# Substitutions in a three-helix minibinder against a MerR-type HTH domain

The site poses a problem of charge mixed with grease. Several arginines crowd a small surface, and between them lie a tyrosine, a serine and a few apolar side chains. A binder has to answer the positive charge and also cover the flat, carbon-rich parts of the same residues. The target is the HTH merR-type domain-containing protein from Candidatus Melainabacteria bacterium; proteins of this family are typically DNA-binding transcription regulators. All structures and all binding outcomes below are computed by a structure prediction model, and no assay has tested any of them.

Target sequence: MTVIWENTVMVVQGHDGFTLDELLTEVGKLVTSLGLLGVQKDNRVSDLPDVRTVRYYTSLGLIDRPQIVGRQGIYGRRHILQLLAIKALQTLSLPLQEIQNKLFGLSDAELEGLTAAISGQRKAAMRDELQTRPVLWREIVVAPGLKLMVEDGWSPESDADSLLNMMRAALHLIIKDQRRPEHDGG

Starting design, 64 residues: GKEEVEKILRILYKIYFDPDLLQQFVEEVGFKGTLKEAKKYFSNILEKVEELFEELEKEEEEEQ

Folding the sequences together gives this model.
Amino acid sequence: MTVIWENTVMVVQGHDGFTLDELLTEVGKLVTSLGLLGVQKDNRVSDLPDVRTVRYYTSLGLIDRPQIVGRQGIYGRRHILQLLAIKALQTLSLPLQEIQNKLFGLSDAELEGLTAAISGQRKAAMRDELQTRPVLWREIVVAPGLKLMVEDGWSPESDADSLLNMMRAALHLIIKDQRRPEHDGG
Amino acid sequence: GKEEVEKILRILYKIYFDPDLLQQFVEEVGFKGTLKEAKKYFSNILEKVEELFEELEKEEEEEQ
């Protein structure tokens, strides 16, 4: 179902393109409606991209350069999709270099699908948190400096192999982040 | 040239958007002030470099 993206498609199709300010306005609306704002923070407006953010991302190749029409930068649907995908991946606490790696070569459909998947997962998690009740957590020390938190009474909905694969992926990301800042020269 | 200015902008943006790098910058240059004040100072520098880059882009387009 494409309901999440219906407004994006209609806006882009109904426009010859966006100036930078119009792009930022539309992305801001979509970030809000897709539930991609920062987690439980009073400064939600500060999490929205601004002109400098777009220029930075363009300089890194994270988003396409605008089309120049009469010396004005004109942005389109792909630019919206790129900015939304970047924001969605940022909600997963991925550093910008990892986001660049994940977005490289993706089509418009792949960008849209990525954002929709993350938006869906975040909305589900937020509904669970809003239905708060006292919850006890068990803490399991796995190794020095590493622990696992499990909600009391939790039972798996997935088989053990699926859980282990997700835990392996999470560990891989943690290890990769420790090396990437040095490797990327940052 | 335009290419060199763009490389400078990428470096400045990296520092501007990374609180850890901005903190290192503050400590290395001995900036007297809060981190918020340092970010505003850095933003003023960025604005001047951004204006230079935009001017160089316009000159390049006019020559074509």

In the starting model, helices 1 and 3 of the binder face the target. On helix 1, Glu6 forms a salt bridge with the target's Arg65, and Arg10 hydrogen-bonds to the backbone of the target's Ser59. Tyr13, Tyr16 and Phe17 lie against the target's Arg52, with Tyr13 also reaching Arg55 and Tyr56, and Phe17 reaching Thr53 and Tyr56. On helix 3, Ser43 hydrogen-bonds to Arg52 and Leu46 covers it. Glu50 pairs with Arg52 and Arg55, Glu54 with Arg55, and Glu62 with Arg71, while Glu61 rests on Ile68. Each round below modifies the best design so far.

Round 1. The substitutions are R10V/F17N, both on helix 1. Predicted binding is weaker, and the starting design stays in place. Arg10 had held the backbone of the target's Ser59, and Phe17 had covered Arg52, Thr53 and Tyr56. The model finds no reliable placement for the variant, so its new contacts cannot be read. A likely reason is that small, polar asparagine cannot replace the broad apolar face of phenylalanine, though the two changes are not separated.

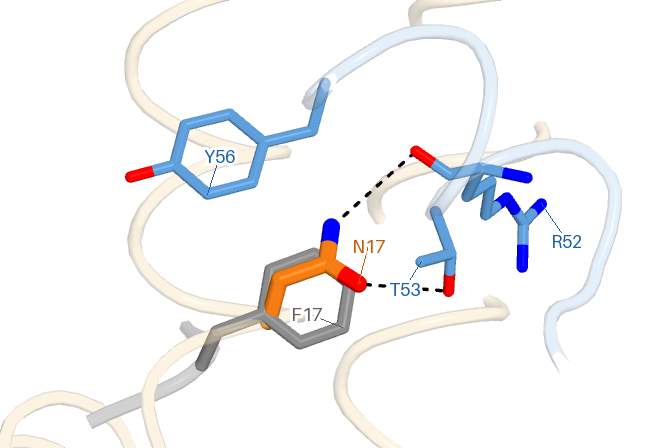
Close-up of F17N, with the old side chain in gray, the new one in orange and the target's Arg52, Thr53 and Tyr56 in blue. Dashes in these pictures mark polar contacts in a single prediction; some don't hold up in repeat predictions, and the text doesn't count them.

Round 2. Three substitutions come together: R10Q/S43R/E61D. The result is weaker predicted binding, and the starting design is kept. Before the change, Arg10 bonded to the target's Ser59 backbone, Ser43 to Arg52, and Glu61 lay on Ile68. The variant's pose is too uncertain to show what replaced these contacts. S43R puts a positive charge where the binder had met a target arginine, which probably invites repulsion, but the share of each substitution is unknown.

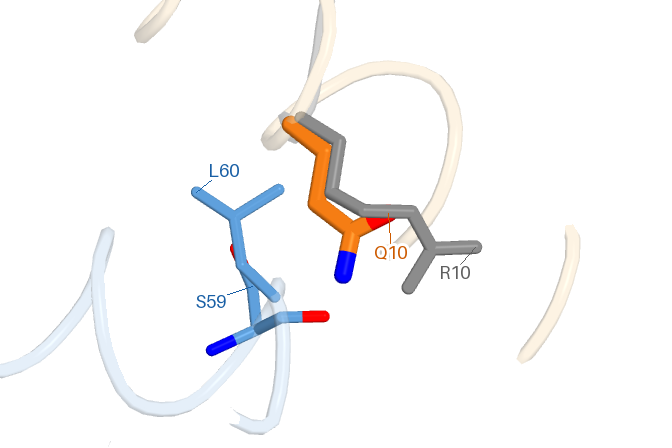
Close-up of R10Q, the variant laid onto the earlier design's pose, with the target's Ser59 and Leu60.

Round 3. Two neighboring aromatics on helix 1 change in Y13Q/F17Y. Predicted binding is weaker, so neither substitution is carried forward. Tyr13 had rested on the target's Arg52, Arg55 and Tyr56, and Phe17 on Arg52, Thr53 and Tyr56. The model does not settle on a dependable arrangement for the pair. Glutamine has no aromatic ring to lay over the arginines and the tyrosine, a plausible cause; whether the added hydroxyl at position 17 also matters is left open.

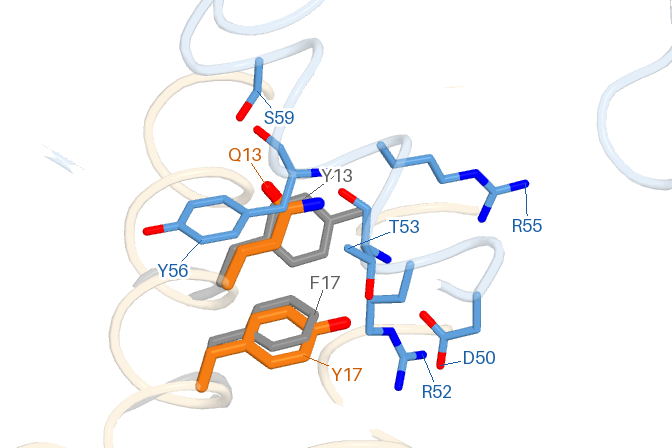
Close-up of Y13Q and F17Y, the variant laid onto the earlier design's pose, with target residues including Arg52, Thr53, Arg55 and Tyr56.

Round 4. L46E is a single substitution on helix 3. It makes predicted binding weaker, and the starting design remains the reference. Leu46 had packed against the target's Arg52. A glutamate there might be expected to attract the arginine, yet the model gives no trustworthy pose in which to look for a new salt bridge. The inference is that this position is worth more as an apolar cover than as another negative charge, in a helix that already carries many.

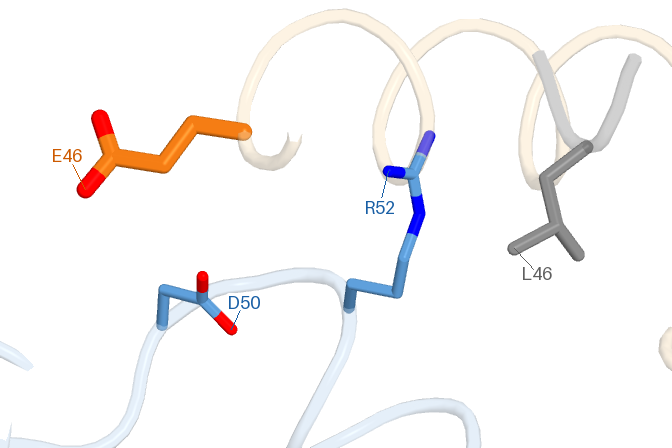
Close-up of L46E, the variant laid onto the earlier design's pose, with the target's Asp50 and Arg52.

Round 5. The pair is Y13F/E47D, one substitution on each interface helix. Predicted binding is about the same, and the starting design is retained. Phe13 keeps the contacts of Tyr13 with the target's Arg52, Arg55 and Tyr56 and adds Ser59. Asp47 forms a salt bridge with Arg52, which Glu47 had hardly reached, and the binder's Glu50 now also packs on Arg55. The ring at position 13 seems to matter more than its hydroxyl. Why the extra contacts bring no gain is not evident from the model.

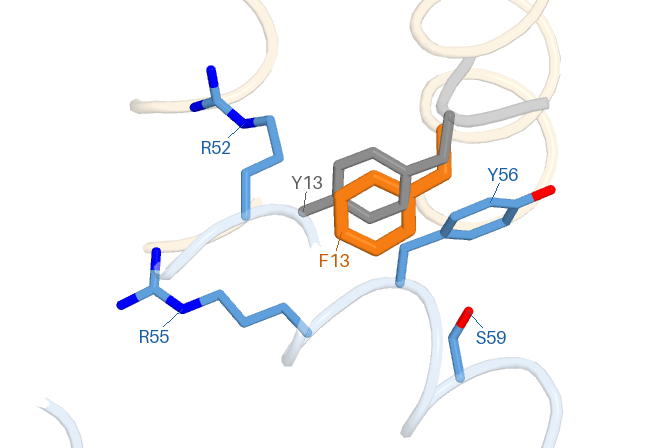
Close-up of Y13F, with the target's Arg52, Arg55, Tyr56 and Ser59.

Round 6. Helix 1 takes three substitutions, E6I/Y13H/K14A. Predicted binding is weaker and the set is dropped. Glu6 had paired with the target's Arg65, Tyr13 had covered Arg52, Arg55 and Tyr56, and Lys14 had made only marginal contact with Tyr56. No firm pose emerges for the variant. Isoleucine cannot form a salt bridge with Arg65, which may account for part of the loss, but histidine at position 13 could contribute as well.

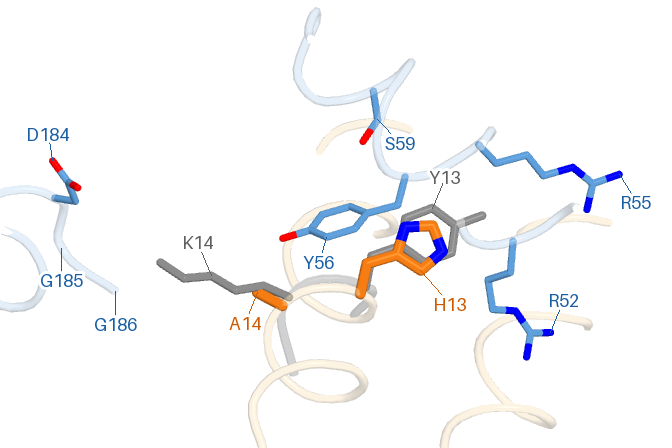
Close-up of Y13H and K14A, the variant laid onto the earlier design's pose, with target residues including Arg52, Arg55, Tyr56 and Ser59.

Round 7. E61A is made alone, near the end of helix 3. Predicted binding is stronger, and the variant becomes the best design so far. Glu61 had lain against the target's Ile68, and Ala61 still does. The contact therefore survives while its chemistry changes: a small apolar side chain probably suits isoleucine better than a charged one, which gives up water without finding a partner here.

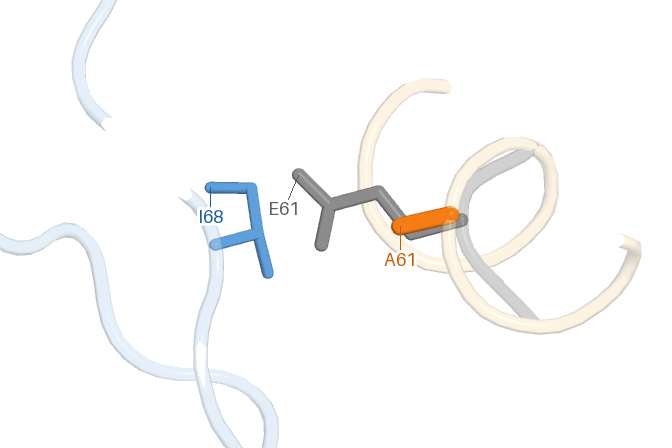
Close-up of E61A, the old binder laid onto the new pose, with the target's Ile68.

Round 8. E6G, again a single substitution, strips the side chain from position 6 of helix 1. Predicted binding is weaker, and the design from round 7 stands. In that design Glu6 both packs on the target's Ser59 and forms a salt bridge with Arg65. Glycine has no side chain with which to do either, and it also tends to loosen a helix. The variant's pose is not reliable enough to tell these effects apart.

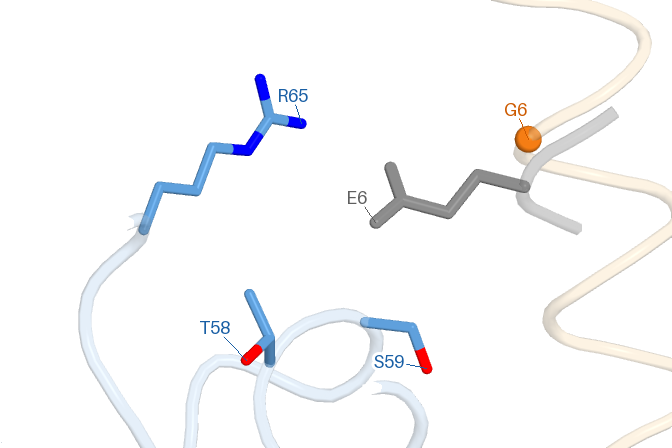
Close-up of E6G, with the target's Thr58, Ser59 and Arg65.

Round 9. The same position is tried with the opposite charge, E6K. Predicted binding is far weaker, and Glu6 is kept. The salt bridge between Glu6 and the target's Arg65 cannot form with lysine, and a positive side chain next to an arginine should be repelled. That fits a larger loss than glycine brings at this position, although the model offers no dependable pose to confirm it.

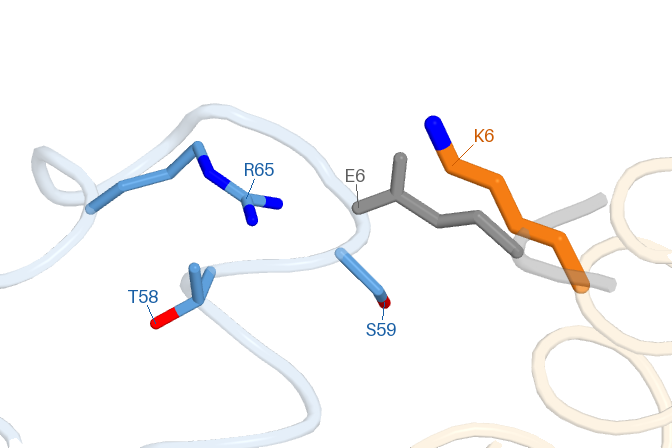
Close-up of E6K, with the target's Thr58, Ser59 and Arg65.

Round 10. F17A/E54Q alters both interface helices. Predicted binding is far weaker, and the round 7 design is still the one to build on. Phe17 had covered the target's Arg52, Thr53 and Tyr56, while Glu54 had paired with Arg55. Alanine is too small to span that apolar patch, and glutamine lacks the charge for a salt bridge. Both losses plausibly count, but the pair cannot be divided, and the variant's placement is unclear.

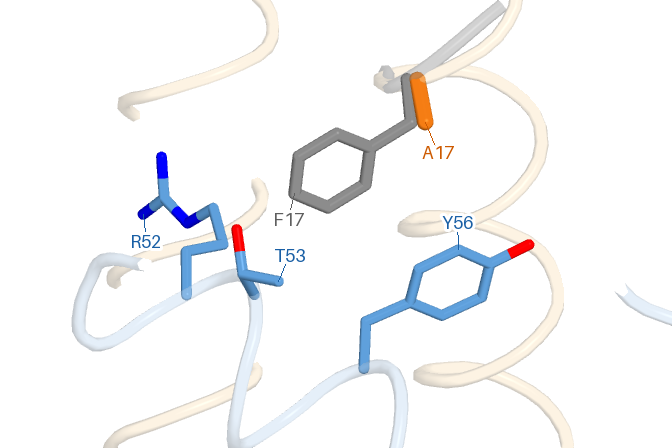
Close-up of F17A, the variant laid onto the earlier design's pose, with the target's Arg52, Thr53 and Tyr56.

Round 11. E47I stands alone on helix 3. Predicted binding is weaker, so Glu47 remains. This glutamate makes only slight contact with the target's Arg52, and little direct interaction is therefore at stake. The likelier trouble is the newcomer: isoleucine places an apolar surface beside a charged group and can neither pair with it nor hydrogen-bond to it. No convincing pose is available to check this.

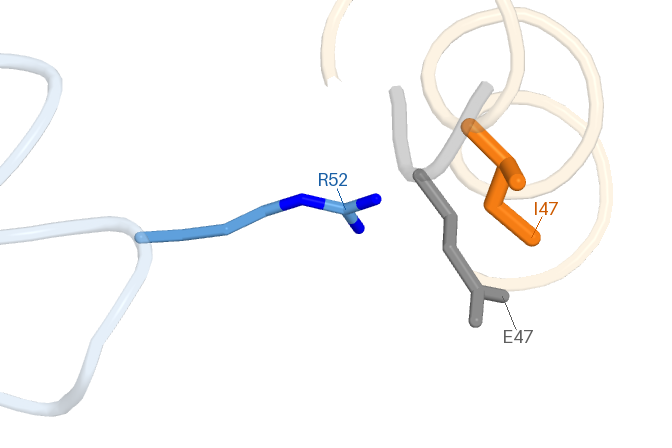
Close-up of E47I, with the target's Arg52.

Round 12. The substitutions are R10V/E47K/E62Y. Predicted binding is about the same, and the round 7 design is not replaced. Val10 loses the hydrogen bond to the backbone of the target's Ser59 but still packs on Ser59 and Leu60, as Arg10 did. Lys47 touches Arg52 as lightly as Glu47. Tyr62 gives up the salt bridge with Arg71 and finds no lasting contact, while the binder's Lys14 now packs on Tyr56. The apolar contact kept at position 10 may soften the losses.

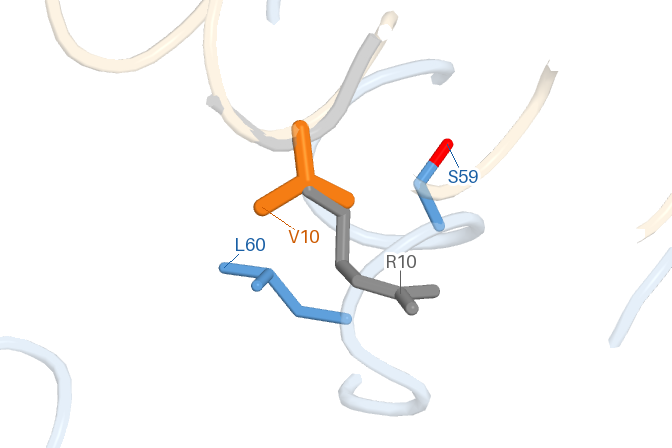
Close-up of R10V, with the target's Ser59 and Leu60.

Round 13. K39A/L52E/K58F places three substitutions along helix 3. Predicted binding is far stronger, and the triple variant becomes the best design so far. Lys58 had sat close to the target's Arg71, like charge near like; Phe58 instead packs on Arg71 and Ile68. Ala39 now touches Arg44, where Lys39 had no lasting contact. Elsewhere the backbone of the binder's Tyr16 hydrogen-bonds to Arg44, and Pro19 packs on the target's Asp42. Position 52 meets the target neither before nor after. Removing repulsion and adding an aromatic at position 58 is the most visible improvement, but the three are not tested apart.

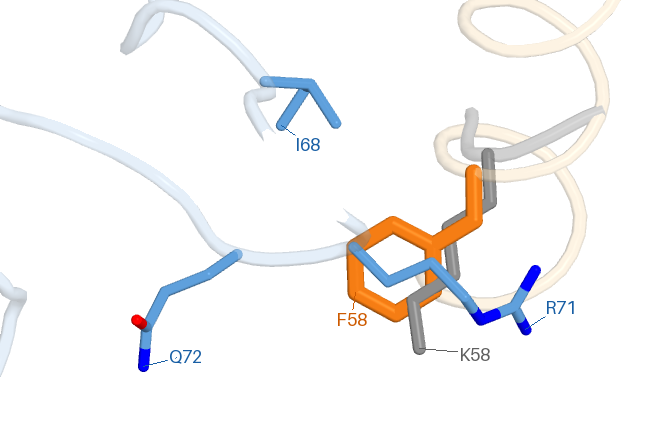
Close-up of K58F, with the target's Ile68, Arg71 and Gln72.

Round 14. Y13W/F17L/S43M replaces three interface residues. Predicted binding is far weaker, and the round 13 design is kept. Tyr13 had covered the target's Arg52, Arg55 and Tyr56; Phe17 had covered Val45, Arg52, Thr53 and Tyr56; Ser43 had bonded to Arg52 through both side chain and backbone. The variant has no confident placement. Methionine's side chain cannot supply the serine's hydrogen bond, and tryptophan may be too bulky, but the blame cannot be assigned.

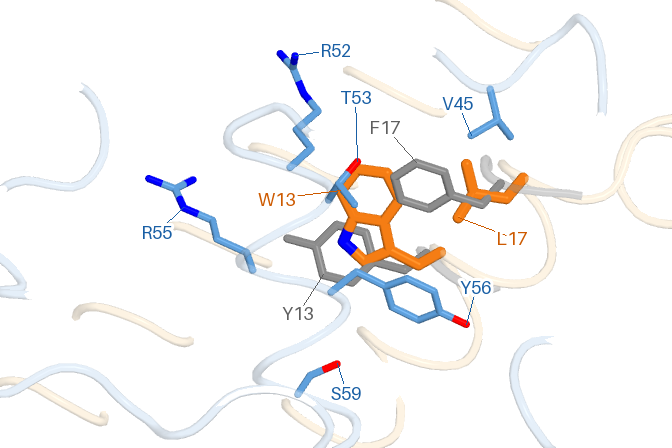
Close-up of F17L and Y13W, with target residues including Val45, Arg52, Thr53, Arg55 and Tyr56.

Round 15. A39V adds a little bulk at one position of helix 3. Predicted binding is about the same, and Ala39 is retained. Alanine had packed on the target's Arg44; valine only grazes it, and the contact between the binder's Pro19 and the target's Asp42 disappears as well. These contacts at the edge of the interface appear to carry little weight.

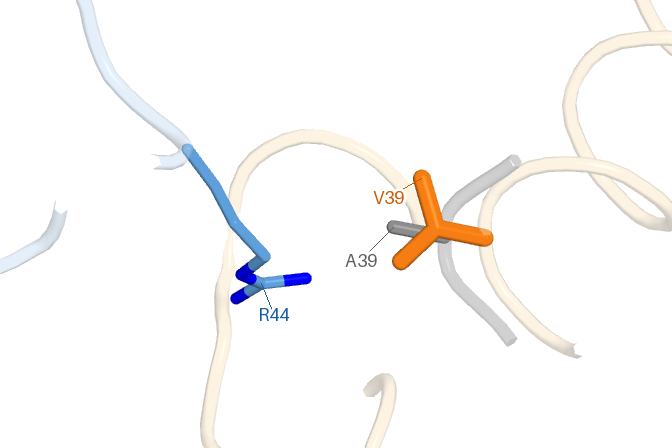
Close-up of A39V, with the target's Arg44.

Round 16. E47S/V49L changes two nearby positions on helix 3. Predicted binding is stronger, and the pair is carried forward as the best design so far. Ser47 hydrogen-bonds to the target's Arg52, which Glu47 had scarcely met. The binder's Glu50 now also packs on Arg55, and Glu62 on Arg71, while the contacts of Pro19 with Asp42 and Ala39 with Arg44 are lost. A short polar side chain probably fits beside Arg52. Position 49 has no lasting target contact in either design, so any part it plays is unexplained.

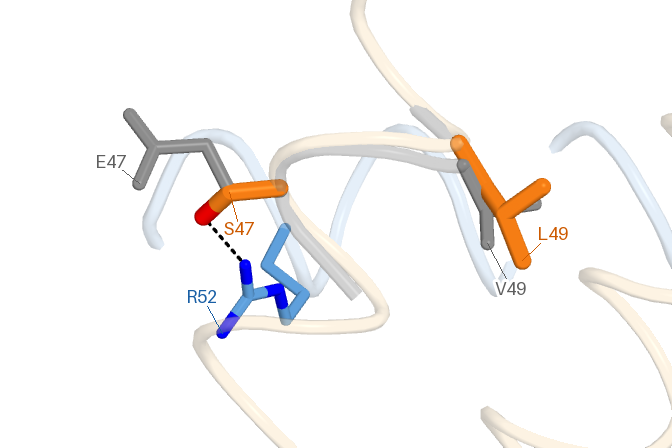
Close-up of E47S and V49L, with the target's Arg52.

Round 17. The substitutions are K14D/F17A/F58I. Predicted binding is far weaker, and the round 16 design holds. Asp14 gains a hydrogen bond to the target's Tyr56, and the binder's Glu57 gains a salt bridge with Arg65. Against this, Ala17 loses every lasting contact with Arg52, Thr53 and Tyr56, Ile58 keeps Arg71 but not Ile68 or Gln72, and the binder's Lys2 comes near Arg65, like charge to like. The new polar contacts evidently do not make up for the lost aromatic cover, though the three substitutions are not separated.

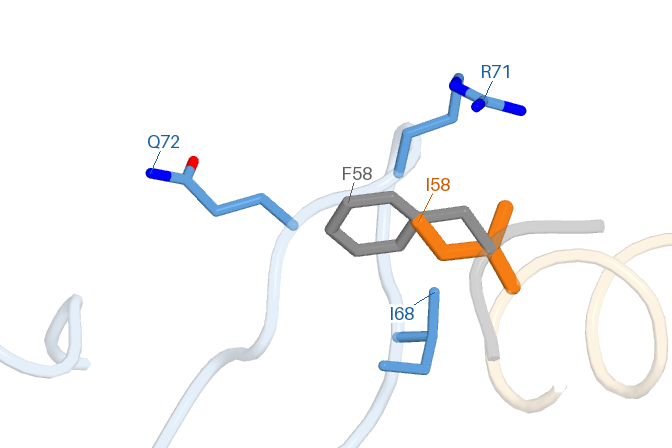
Close-up of F58I, with the target's Ile68, Arg71 and Gln72.

The best design overall is the one from round 16. It differs from the start by K39A/E47S/V49L/L52E/K58F/E61A, and its predicted binding is far stronger than that of the starting design.

Final design: GKEEVEKILRILYKIYFDPDLLQQFVEEVGFKGTLKEAAKYFSNILSKLEEEFEELEFEEAEEQ

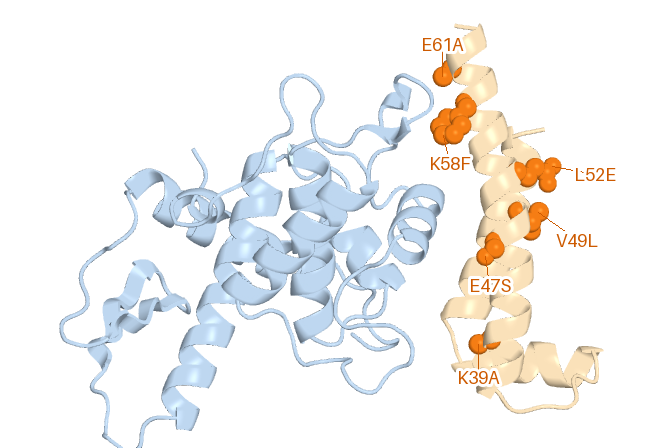
The whole final complex, with the target in pale blue, the binder in pale orange and the side chains that differ from the start as orange spheres.

## What this target wants from a binder

The predictions favor a binder that answers the arginines with negative charge at selected points and covers them with apolar or aromatic side chains elsewhere. Position 6 is the clearest case for charge: glutamate faces the target's Arg65, and glycine and lysine each weaken predicted binding when tested alone, lysine more so. Glu50 and Glu54 pair with Arg55 in the final model; Glu50 was never varied, and Glu54 only alongside another change.

Positions 13 and 17 call for aromatics over Arg52 and Tyr56. Phenylalanine appears to serve at 13, while every set that altered Phe17 did worse, always in company. Leucine is favored over glutamate at 46, a result seen in isolation. Serine suits 43 and 47, where it can hydrogen-bond to Arg52; isoleucine alone is unfavorable at 47. Near Ile68, alanine at 61 helps by itself, and phenylalanine at 58 is favored with less certainty, since it arrived with other changes.

Position 10 looks more tolerant, as valine there formed part of a set that broke even. The things to avoid are positive charge facing the arginines, loss of aromatic cover on helix 1, and the assumption that every added contact strengthens predicted binding.